Mutating a nanobody against bacterioferritin

An exposed tryptophan on a helix of bacterioferritin, a bacterial iron-storage protein, offers a broad aromatic surface for a binder to cover. Here a nanobody is modelled against that site. All structures and binding effects are computed estimates that only experiments could confirm.

Target sequence: MKITKKKLIEELNKDLEWEYAAAVQYVQHAAAISGPQYDSIQKELIIHSQEEMQHAVMLSEQIDFLGGVPTIDVEKRAISSTPREMLKQDLWGEDNAITRYKERIAQAEALQEYGLRRILEDILIQEEEHKRDIANALDSK

Starting nanobody: QVQLQESGGGLVQAGGSLRLSCAASGNISSSDPMGWYRQAPGKEREFVAAIYYGGLTNYADSVKGRFTISRDNAKNTVYLQMNSLKPEDTAVYYCASNPGTYWGQGTQVTVSS

In silico complex, binder last:
């Protein structure tokens, strides 16, 4: 694996952009999702948005510690028109996050950044919980 | 802004194969996720496959073992190799990127018996 500290910082900043985007998207979906079958997931989307912002704080602190500049950019999101499309968009977003954090964990390990690795593992656990919540809501009848 | 262009659709006999391509242009990174969705008439658009940074892949259960997604980062192109095609695979196939933010126009795949 040919990873440098500079490249790791760049990748962490991409992760941070995605975290801001996820936080904003969950706020919008929690406000817009409607229907009695979605009441439970609506409450979870509010919690998800708060946890994504917590991830953004954790990533920003790590980027600064590594000598980088935490980005203020937010990945662009499209607005979905139906509850099921909102949840499908959220699910793909969580799959993206899980995949990125697995790779980031391997990169942190390769550079012996064990503190960063632990923080990324804690974030990954929460992203997997988010995925389960959303997948269950899509399977509900 | 990202632009996605699918190609490779067409008519094929059941049991046959097709390879779809999606050329990405614009402000896209090799680390951005790309994938395929499909929509048959009268049905919801459904997930087919995605490829992520590092070559990790995910597939819908209905296509596992028959479809393979791959990526050529030098060409900014994602491929969907579809083998053992069935009539129920008939749909418009859409390339997508950045979890549903950018979509292609779609390419028709029709599988005849």
């Amino acid at each position: 694996m040919k990873i440098t500290k500079k490249k790791l910082i760049e990748e962490l900043n991409k992760d941070l952009e995605w975290e801001y985007a996820a936080a904003v998207q969950y706020v919008q979906h929690a406000a817009a999702i409607s229907g009695p079958q979605y009441d439970s997931i609506q409450k979870e989307l509010i919690i998800h948005s708060q946890e994504e912002m917590q991830h953004a704080v954790m990533l920003s602190e790590q980027i600064d510690f590594l000598g980088g500049v935490p980005t203020i950019d937010v990945e662009k999101r499209a607005i979905s028109s139906t509850p099921r499309e909102m949840l499908k968009q959220d699910l793909w977003g969580e799959d993206n996050a899980i995949t990125r954090y697995k790779e980031r964990i391997a990169q942190a390990e390769a550079l012996q950044e064990y503190g960063l690795r632990r923080i990324l593992e804690d974030i990954l656990i929460q992203e997997e919980e988010h995925k389960r919540d959303i997948a269950n809501a899509l399977d509900s009848k | 802004q990202v632009q996605l262009q699918e190609s490779g659709g067409g008519l094929v006999q059941a049991g046959g194969s097709l390879r779809l391509s999606c050329a990405a242009s614009g402000n896209i990174s090799s680390s951005d996720p790309m994938g395929w969705y499909r929509q048959a008439p009268g049905k919801e658009r459904e997930f087919v496959a995605a490829i992520y940074y590092g070559g990790l892949t995910n597939y819908a259960d209905s296509v596992k073992g028959r479809f393979t997604i791959s990526r050529d980062n030098a060409k900014n192109t994602v491929y969907l190799q579809m083998n053992s095609l069935k009539p129920e695979d008939t749909a418009v196939y859409y390339c997508a990127s950045n979890p549903g933010t950018y979509w292609g126009q779609g390419t028709q795949v029709t599988v005849s018996s």

Numbering runs sequentially along each chain, without an antibody numbering scheme. Each mutant is made from and compared with the parent sequence, the best design so far. Mutations always refer to the nanobody.

Mutant 1. Pro99Ser, in CDR3, is predicted to match the parent sequence, which stays. Proline rests against the target's Trp18, Trp92 and Gly93, with a backbone hydrogen bond to Arg77. Serine only grazes them. Contacts are both gained and lost in the other loops, so rearrangement may offset the looser fit.

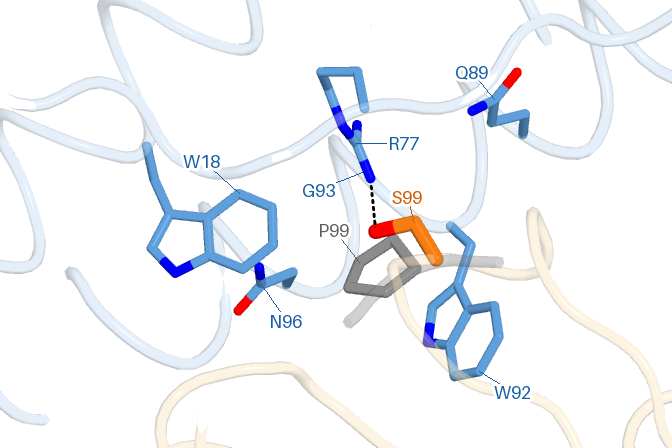
Pro99Ser near the target's Trp18, Arg77 and Trp92, with the old side chain gray, the new one orange and target residues blue. Here and below, any dashes link polar atoms that lie close in one sampled model; only those that persist from model to model count as bonds in the text.

Mutant 2. According to the model, combining Tyr52His, Ala96Glu and Pro99Leu likely diminishes binding. All three original residues touch the target's Trp92, and the mutant finds no reliable binding position. Burying a charge beside that ring could be costly, but the mutations cannot be judged separately.

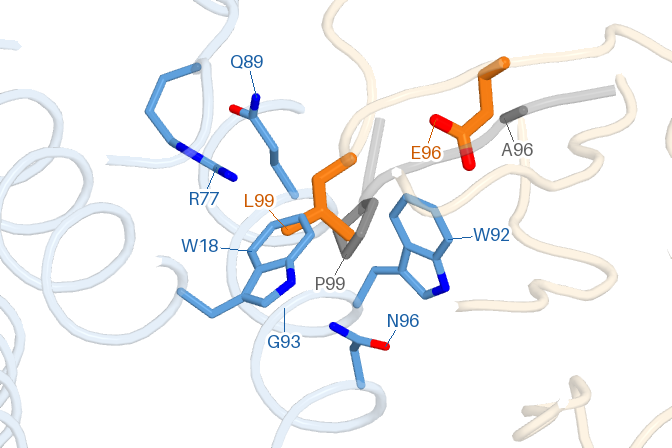
Pro99Leu and Ala96Glu with the target's Trp18, Trp92 and Asn96.

Mutant 3. Together, Tyr53Asn and Thr101Tyr are neutral for predicted affinity, and neither is kept. In CDR2, position 53 trades contact with the target's Glu103 for a hydrogen bond to Glu11. In CDR3, Tyr101 lies against the target's Lys76, Arg77 and Ala78 but loses threonine's hydrogen bonds. Gains and losses may cancel.

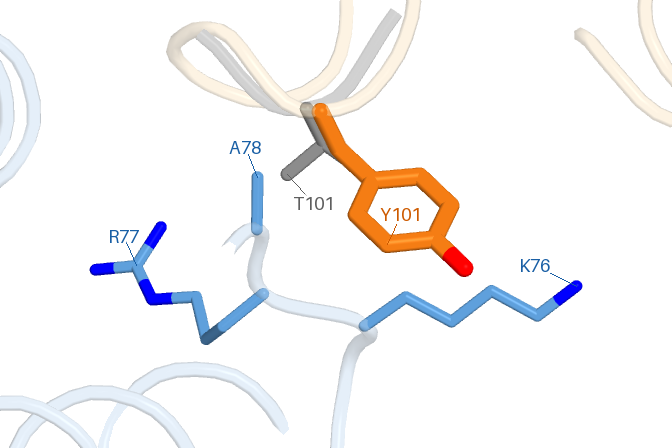
Thr101Tyr beside the target's Lys76, Arg77 and Ala78.

Mutant 4. When you put Tyr52Phe and Tyr53Phe into the nanobody, predicted affinity falls. Tyr52 spans the target's Trp92, Asp95, Asn96 and Thr99, while Tyr53 meets Glu103. Phenylalanine keeps each ring but drops its hydroxyl, and the model can no longer place the binder confidently. Either hydroxyl might matter on this polar surface.

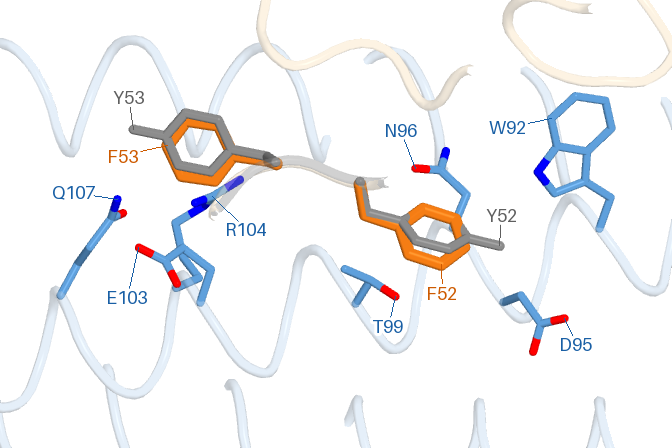
Tyr52Phe and Tyr53Phe laid onto the parent's pose, near the target's Trp92, Asn96 and Glu103.

Mutant 5. Modelled binding drops with Ala50Val. This CDR2 alanine just brushes the target's Trp92, and valine yields no dependable complex. A branched side chain may crowd the tryptophan or the surrounding nanobody residues.

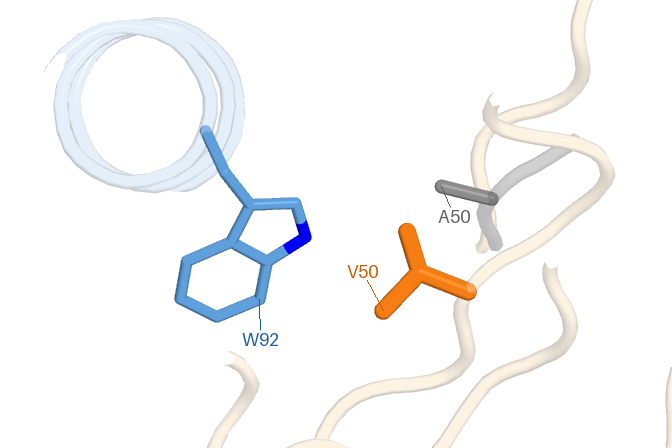
Ala50Val next to the target's Trp92.

Mutant 6. The next mutation is Asn98Leu, and the predicted outcome is a decline. This CDR3 asparagine touches the target's Trp18 and hydrogen-bonds to Arg77 through backbone. With leucine the binding position becomes uncertain. The two are similar in size, which suggests that the polar amide is what suits this spot.

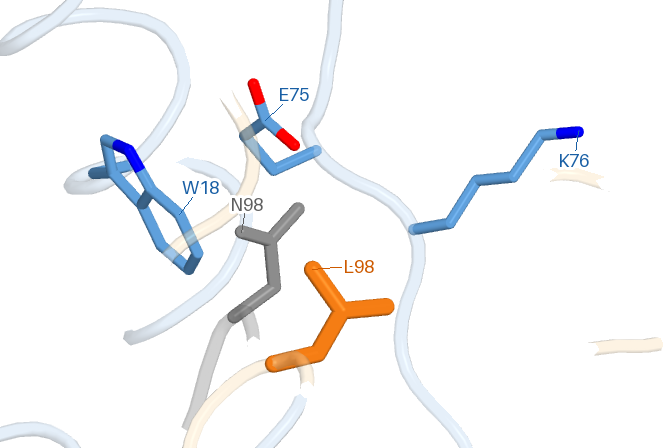
Asn98Leu among the target's Trp18, Glu75 and Lys76.

Mutant 7. Thr101Ser outperforms the parent sequence in the prediction and is carried forward. Threonine hydrogen-bonds to the target's Arg77 and the backbone of Lys76, whereas serine makes only glancing contact with Arg77, Ala78 and Gln89. The contacts do not explain the gain.

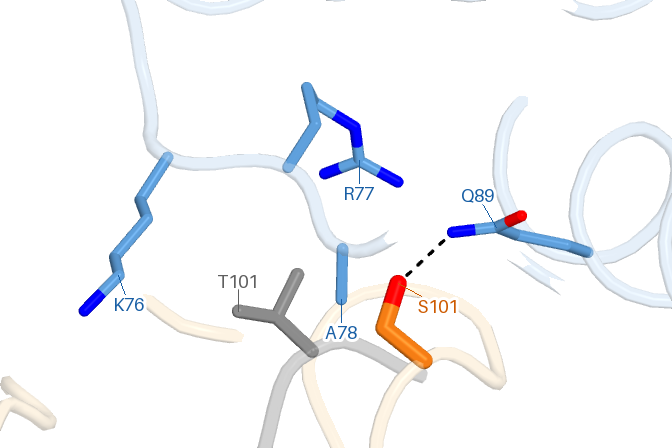
Thr101Ser with the target's Lys76, Arg77, Ala78 and Gln89.

Mutant 8. The model indicates that Pro99Glu likely diminishes binding greatly. Proline's contacts with the target's Trp18, Trp92 and Gly93 give way to no trustworthy pose. In this parent sequence, a flexible, charged residue may be hard to settle between the tryptophans.

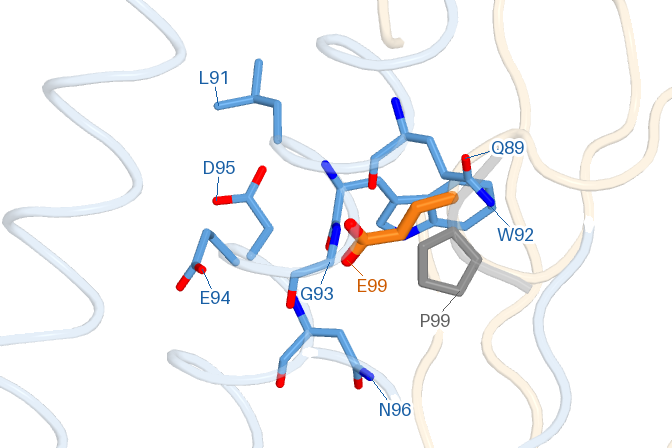
Pro99Glu laid onto the parent's pose, near the target's Trp92, Gly93 and Asn96.

Mutant 9. The Leu56Gln and Ser101Thr pair enhances predicted affinity, and both are kept. Gln56, in CDR2, rests on the target's Thr99 as leucine did. The restored Thr101 regains its hydrogen bonds to the target's Lys76 backbone and Arg77. Since threonine earlier trailed serine, those bonds are a doubtful explanation, and glutamine may contribute.

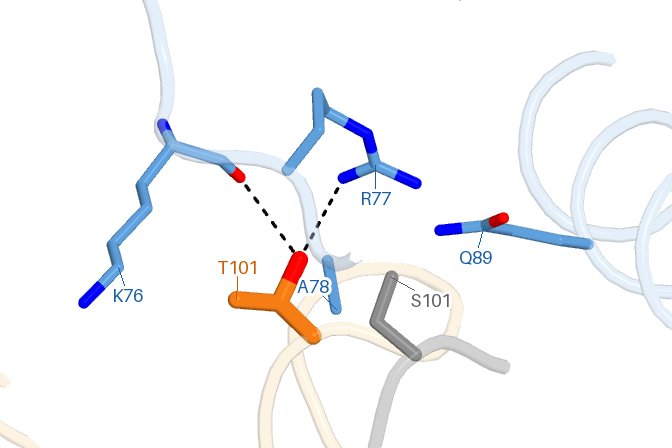
Ser101Thr beside the target's Lys76 and Arg77.

Mutant 10. With Pro33Ala and Ala96Pro, computed affinity falls steeply. Pro33, in CDR1, contacts the target's Asn96, and the nanobody's Ala96 sits against the target's Trp92. The mutant has no convincing pose. Removing one proline and adding another could reshape both loops, though either mutation might be responsible.

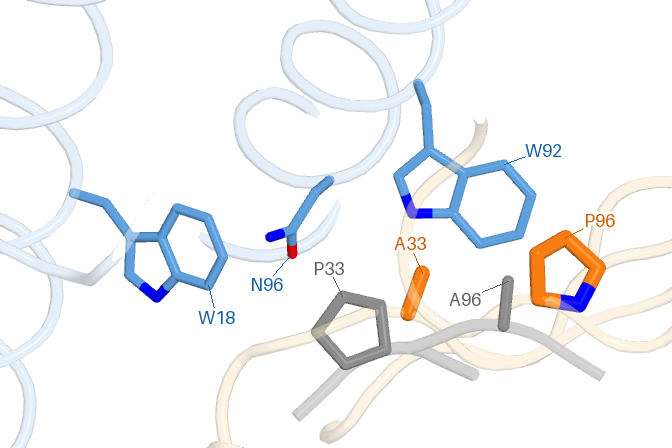
Pro33Ala and Ala96Pro with the target's Trp18, Trp92 and Asn96.

Mutant 11. Given Tyr52Phe alone, predicted binding drops sharply. In this parent sequence, Tyr52 hydrogen-bonds to the target's Trp92 as well as lying across Trp92, Asp95, Asn96 and Thr99. Phenylalanine leaves the complex unresolved. Because only the hydroxyl is removed, that group appears important for anchoring the ring.

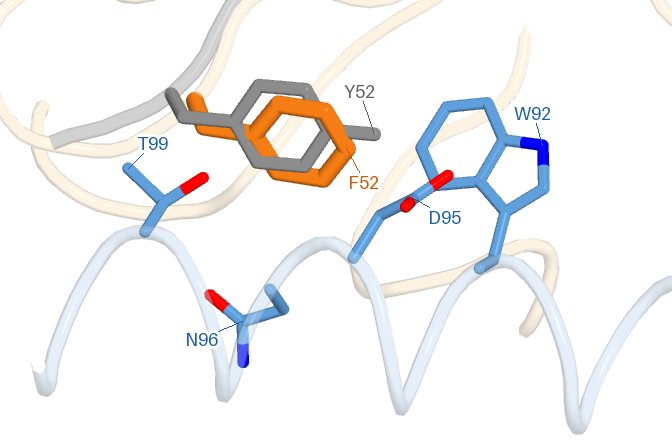
Tyr52Phe against the target's Trp92, Asp95, Asn96 and Thr99.

Mutant 12. Tyr53Lys brings a predicted improvement and joins the parent sequence. Tyrosine leans on the target's Glu11 and Glu103, while lysine forms a salt bridge with Glu11. Complementary charge plausibly serves this acidic patch better than a ring, even though the nanobody's Pro33 and Tyr52 lose some packing.

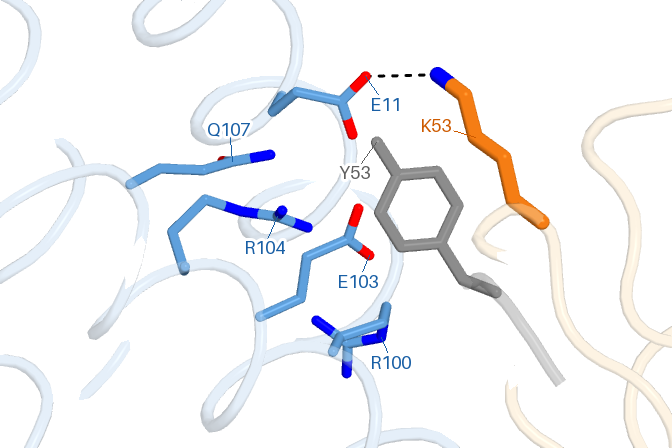
Tyr53Lys near the target's Glu11 and Glu103.

Mutant 13. Tyr52Ser is predicted to underperform the parent sequence by a wide margin. Serine gives up the target's Trp92, Asn96 and Thr99 and hydrogen-bonds to Glu103 as the nanobody shifts. The Lys53 salt bridge breaks, and the nanobody's Asp32 approaches the like-charged target Glu11. Alongside phenylalanine's result, this suggests that position 52 needs both ring and hydroxyl.

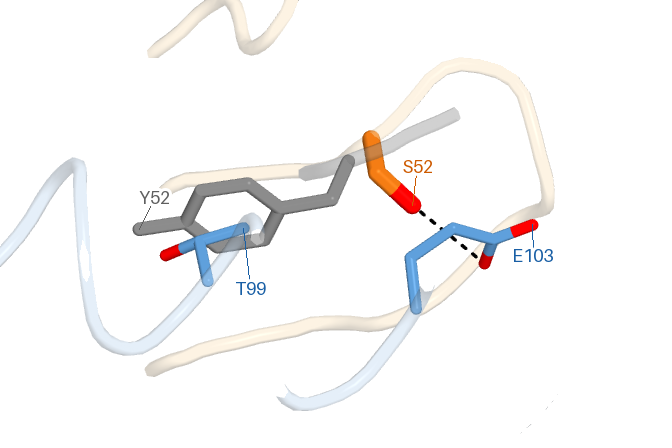
Tyr52Ser with the target's Thr99 and Glu103, the old binder laid onto the new pose.

Mutant 14. Made in the current parent sequence, Pro99Glu likely enhances binding, according to the model, and is kept. Glutamate preserves proline's packing on the target's Trp18, Trp92, Gly93 and Asn96, adding a salt bridge to Arg77 and a hydrogen bond to Asn96. The same mutation fared very poorly in mutant 8. Since then the nanobody has acquired Lys53, Gln56 and Thr101, which may help position it so that the carboxylate finds partners.

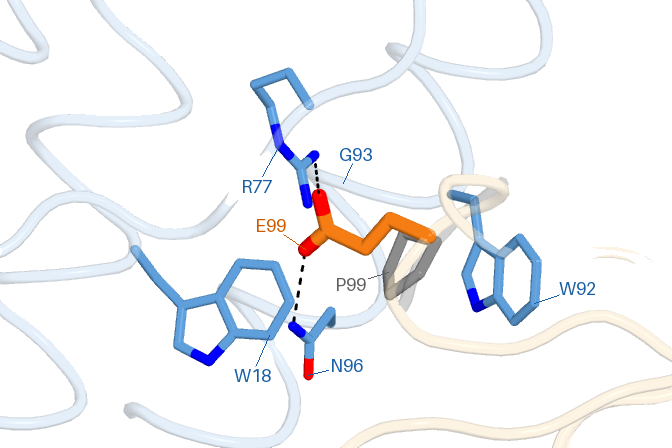
Pro99Glu among the target's Trp18, Arg77, Trp92 and Asn96.

Mutant 15. The combination of Ala96Gly, Thr101Ser and Tyr102Ala, all in CDR3, greatly reduces predicted affinity. Originally, Ala96 touches the target's Trp92, Thr101 hydrogen-bonds to its Lys76 and Arg77, and Tyr102 skims Lys76. No credible complex emerges. Trimming all three may loosen the loop, but none can be singled out.

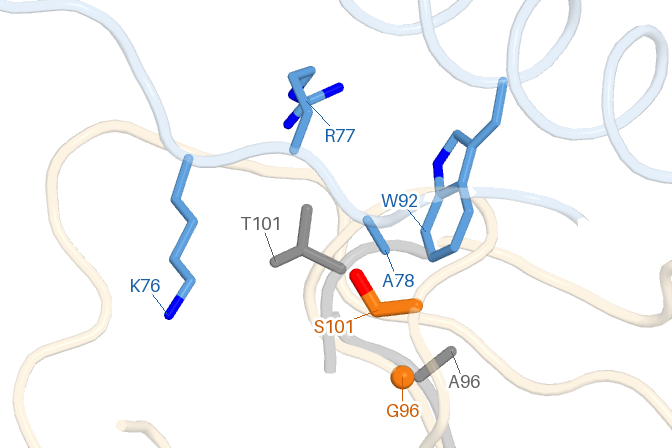
Thr101Ser and Ala96Gly laid onto the parent's pose, with the target's Lys76, Arg77 and Trp92.

Mutant 16. When you introduce Asp32Tyr, Met34Tyr and Gln56Ile, predicted affinity rises, and all are kept. Asp32, in CDR1, initially paired with the target's Lys14 but by now sits near the like-charged Glu75. Tyrosine instead hydrogen-bonds to Glu75 and packs against Trp18. Position 34 still scarcely reaches the target's Trp92, and Ile56 retains contact with Thr99. The nanobody's Ser31 and Asn98 also gain hydrogen bonds, to the target's Lys14 and Trp18 respectively. Relieving repulsion is a plausible reason, though no mutation is isolated.

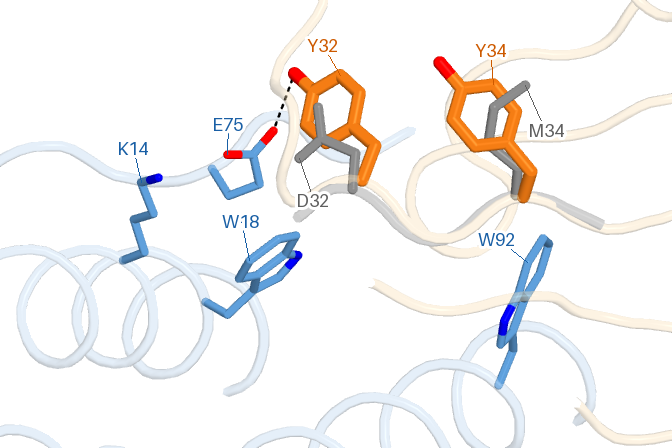
Asp32Tyr and Met34Tyr with the target's Lys14, Trp18, Glu75 and Trp92.

This last mutant is the best overall, with a confidently modelled interface and far better predicted binding than the start. Its net mutations are Asp32Tyr, Met34Tyr, Tyr53Lys, Leu56Ile and Pro99Glu.

Final nanobody: QVQLQESGGGLVQAGGSLRLSCAASGNISSSYPYGWYRQAPGKEREFVAAIYKGGITNYADSVKGRFTISRDNAKNTVYLQMNSLKPEDTAVYYCASNEGTYWGQGTQVTVSS

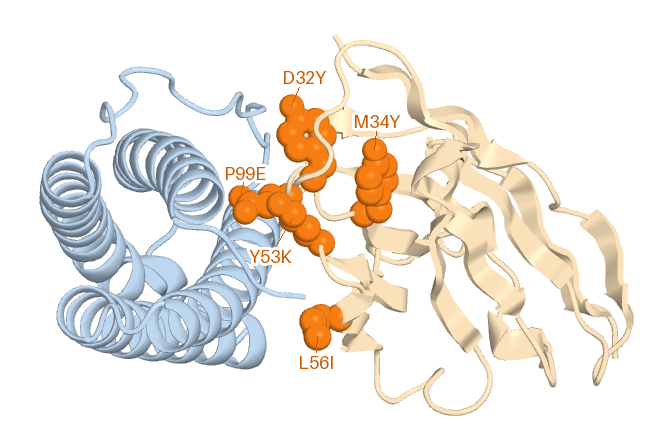
The final complex, with the target pale blue, the nanobody pale orange and side chains that differ from the start as orange spheres.

The predictions favor a binder that surrounds the target's Trp92 with tyrosine at 52, alanine at 50 and, less certainly, Pro33 and Ala96. Framework residues stay in support, with Tyr37 on that tryptophan and Glu44 pairing with the target's Arg84 and Lys88.

Around this core, they favor matched polar groups: Lys53 for the target's Glu11, Asn98 for its Trp18 and the Glu75 to Arg77 loop, and Glu99 for Arg77, provided the rest of the sequence accommodates it. Tyr32 appears to suit the target's Trp18 and Glu75, while positions 56 and 101 accept some variety. The predictions argue against removing the ring or hydroxyl at 52, adding bulk at 50, making 98 hydrophobic, or leaving acidic side chains facing the target's glutamates.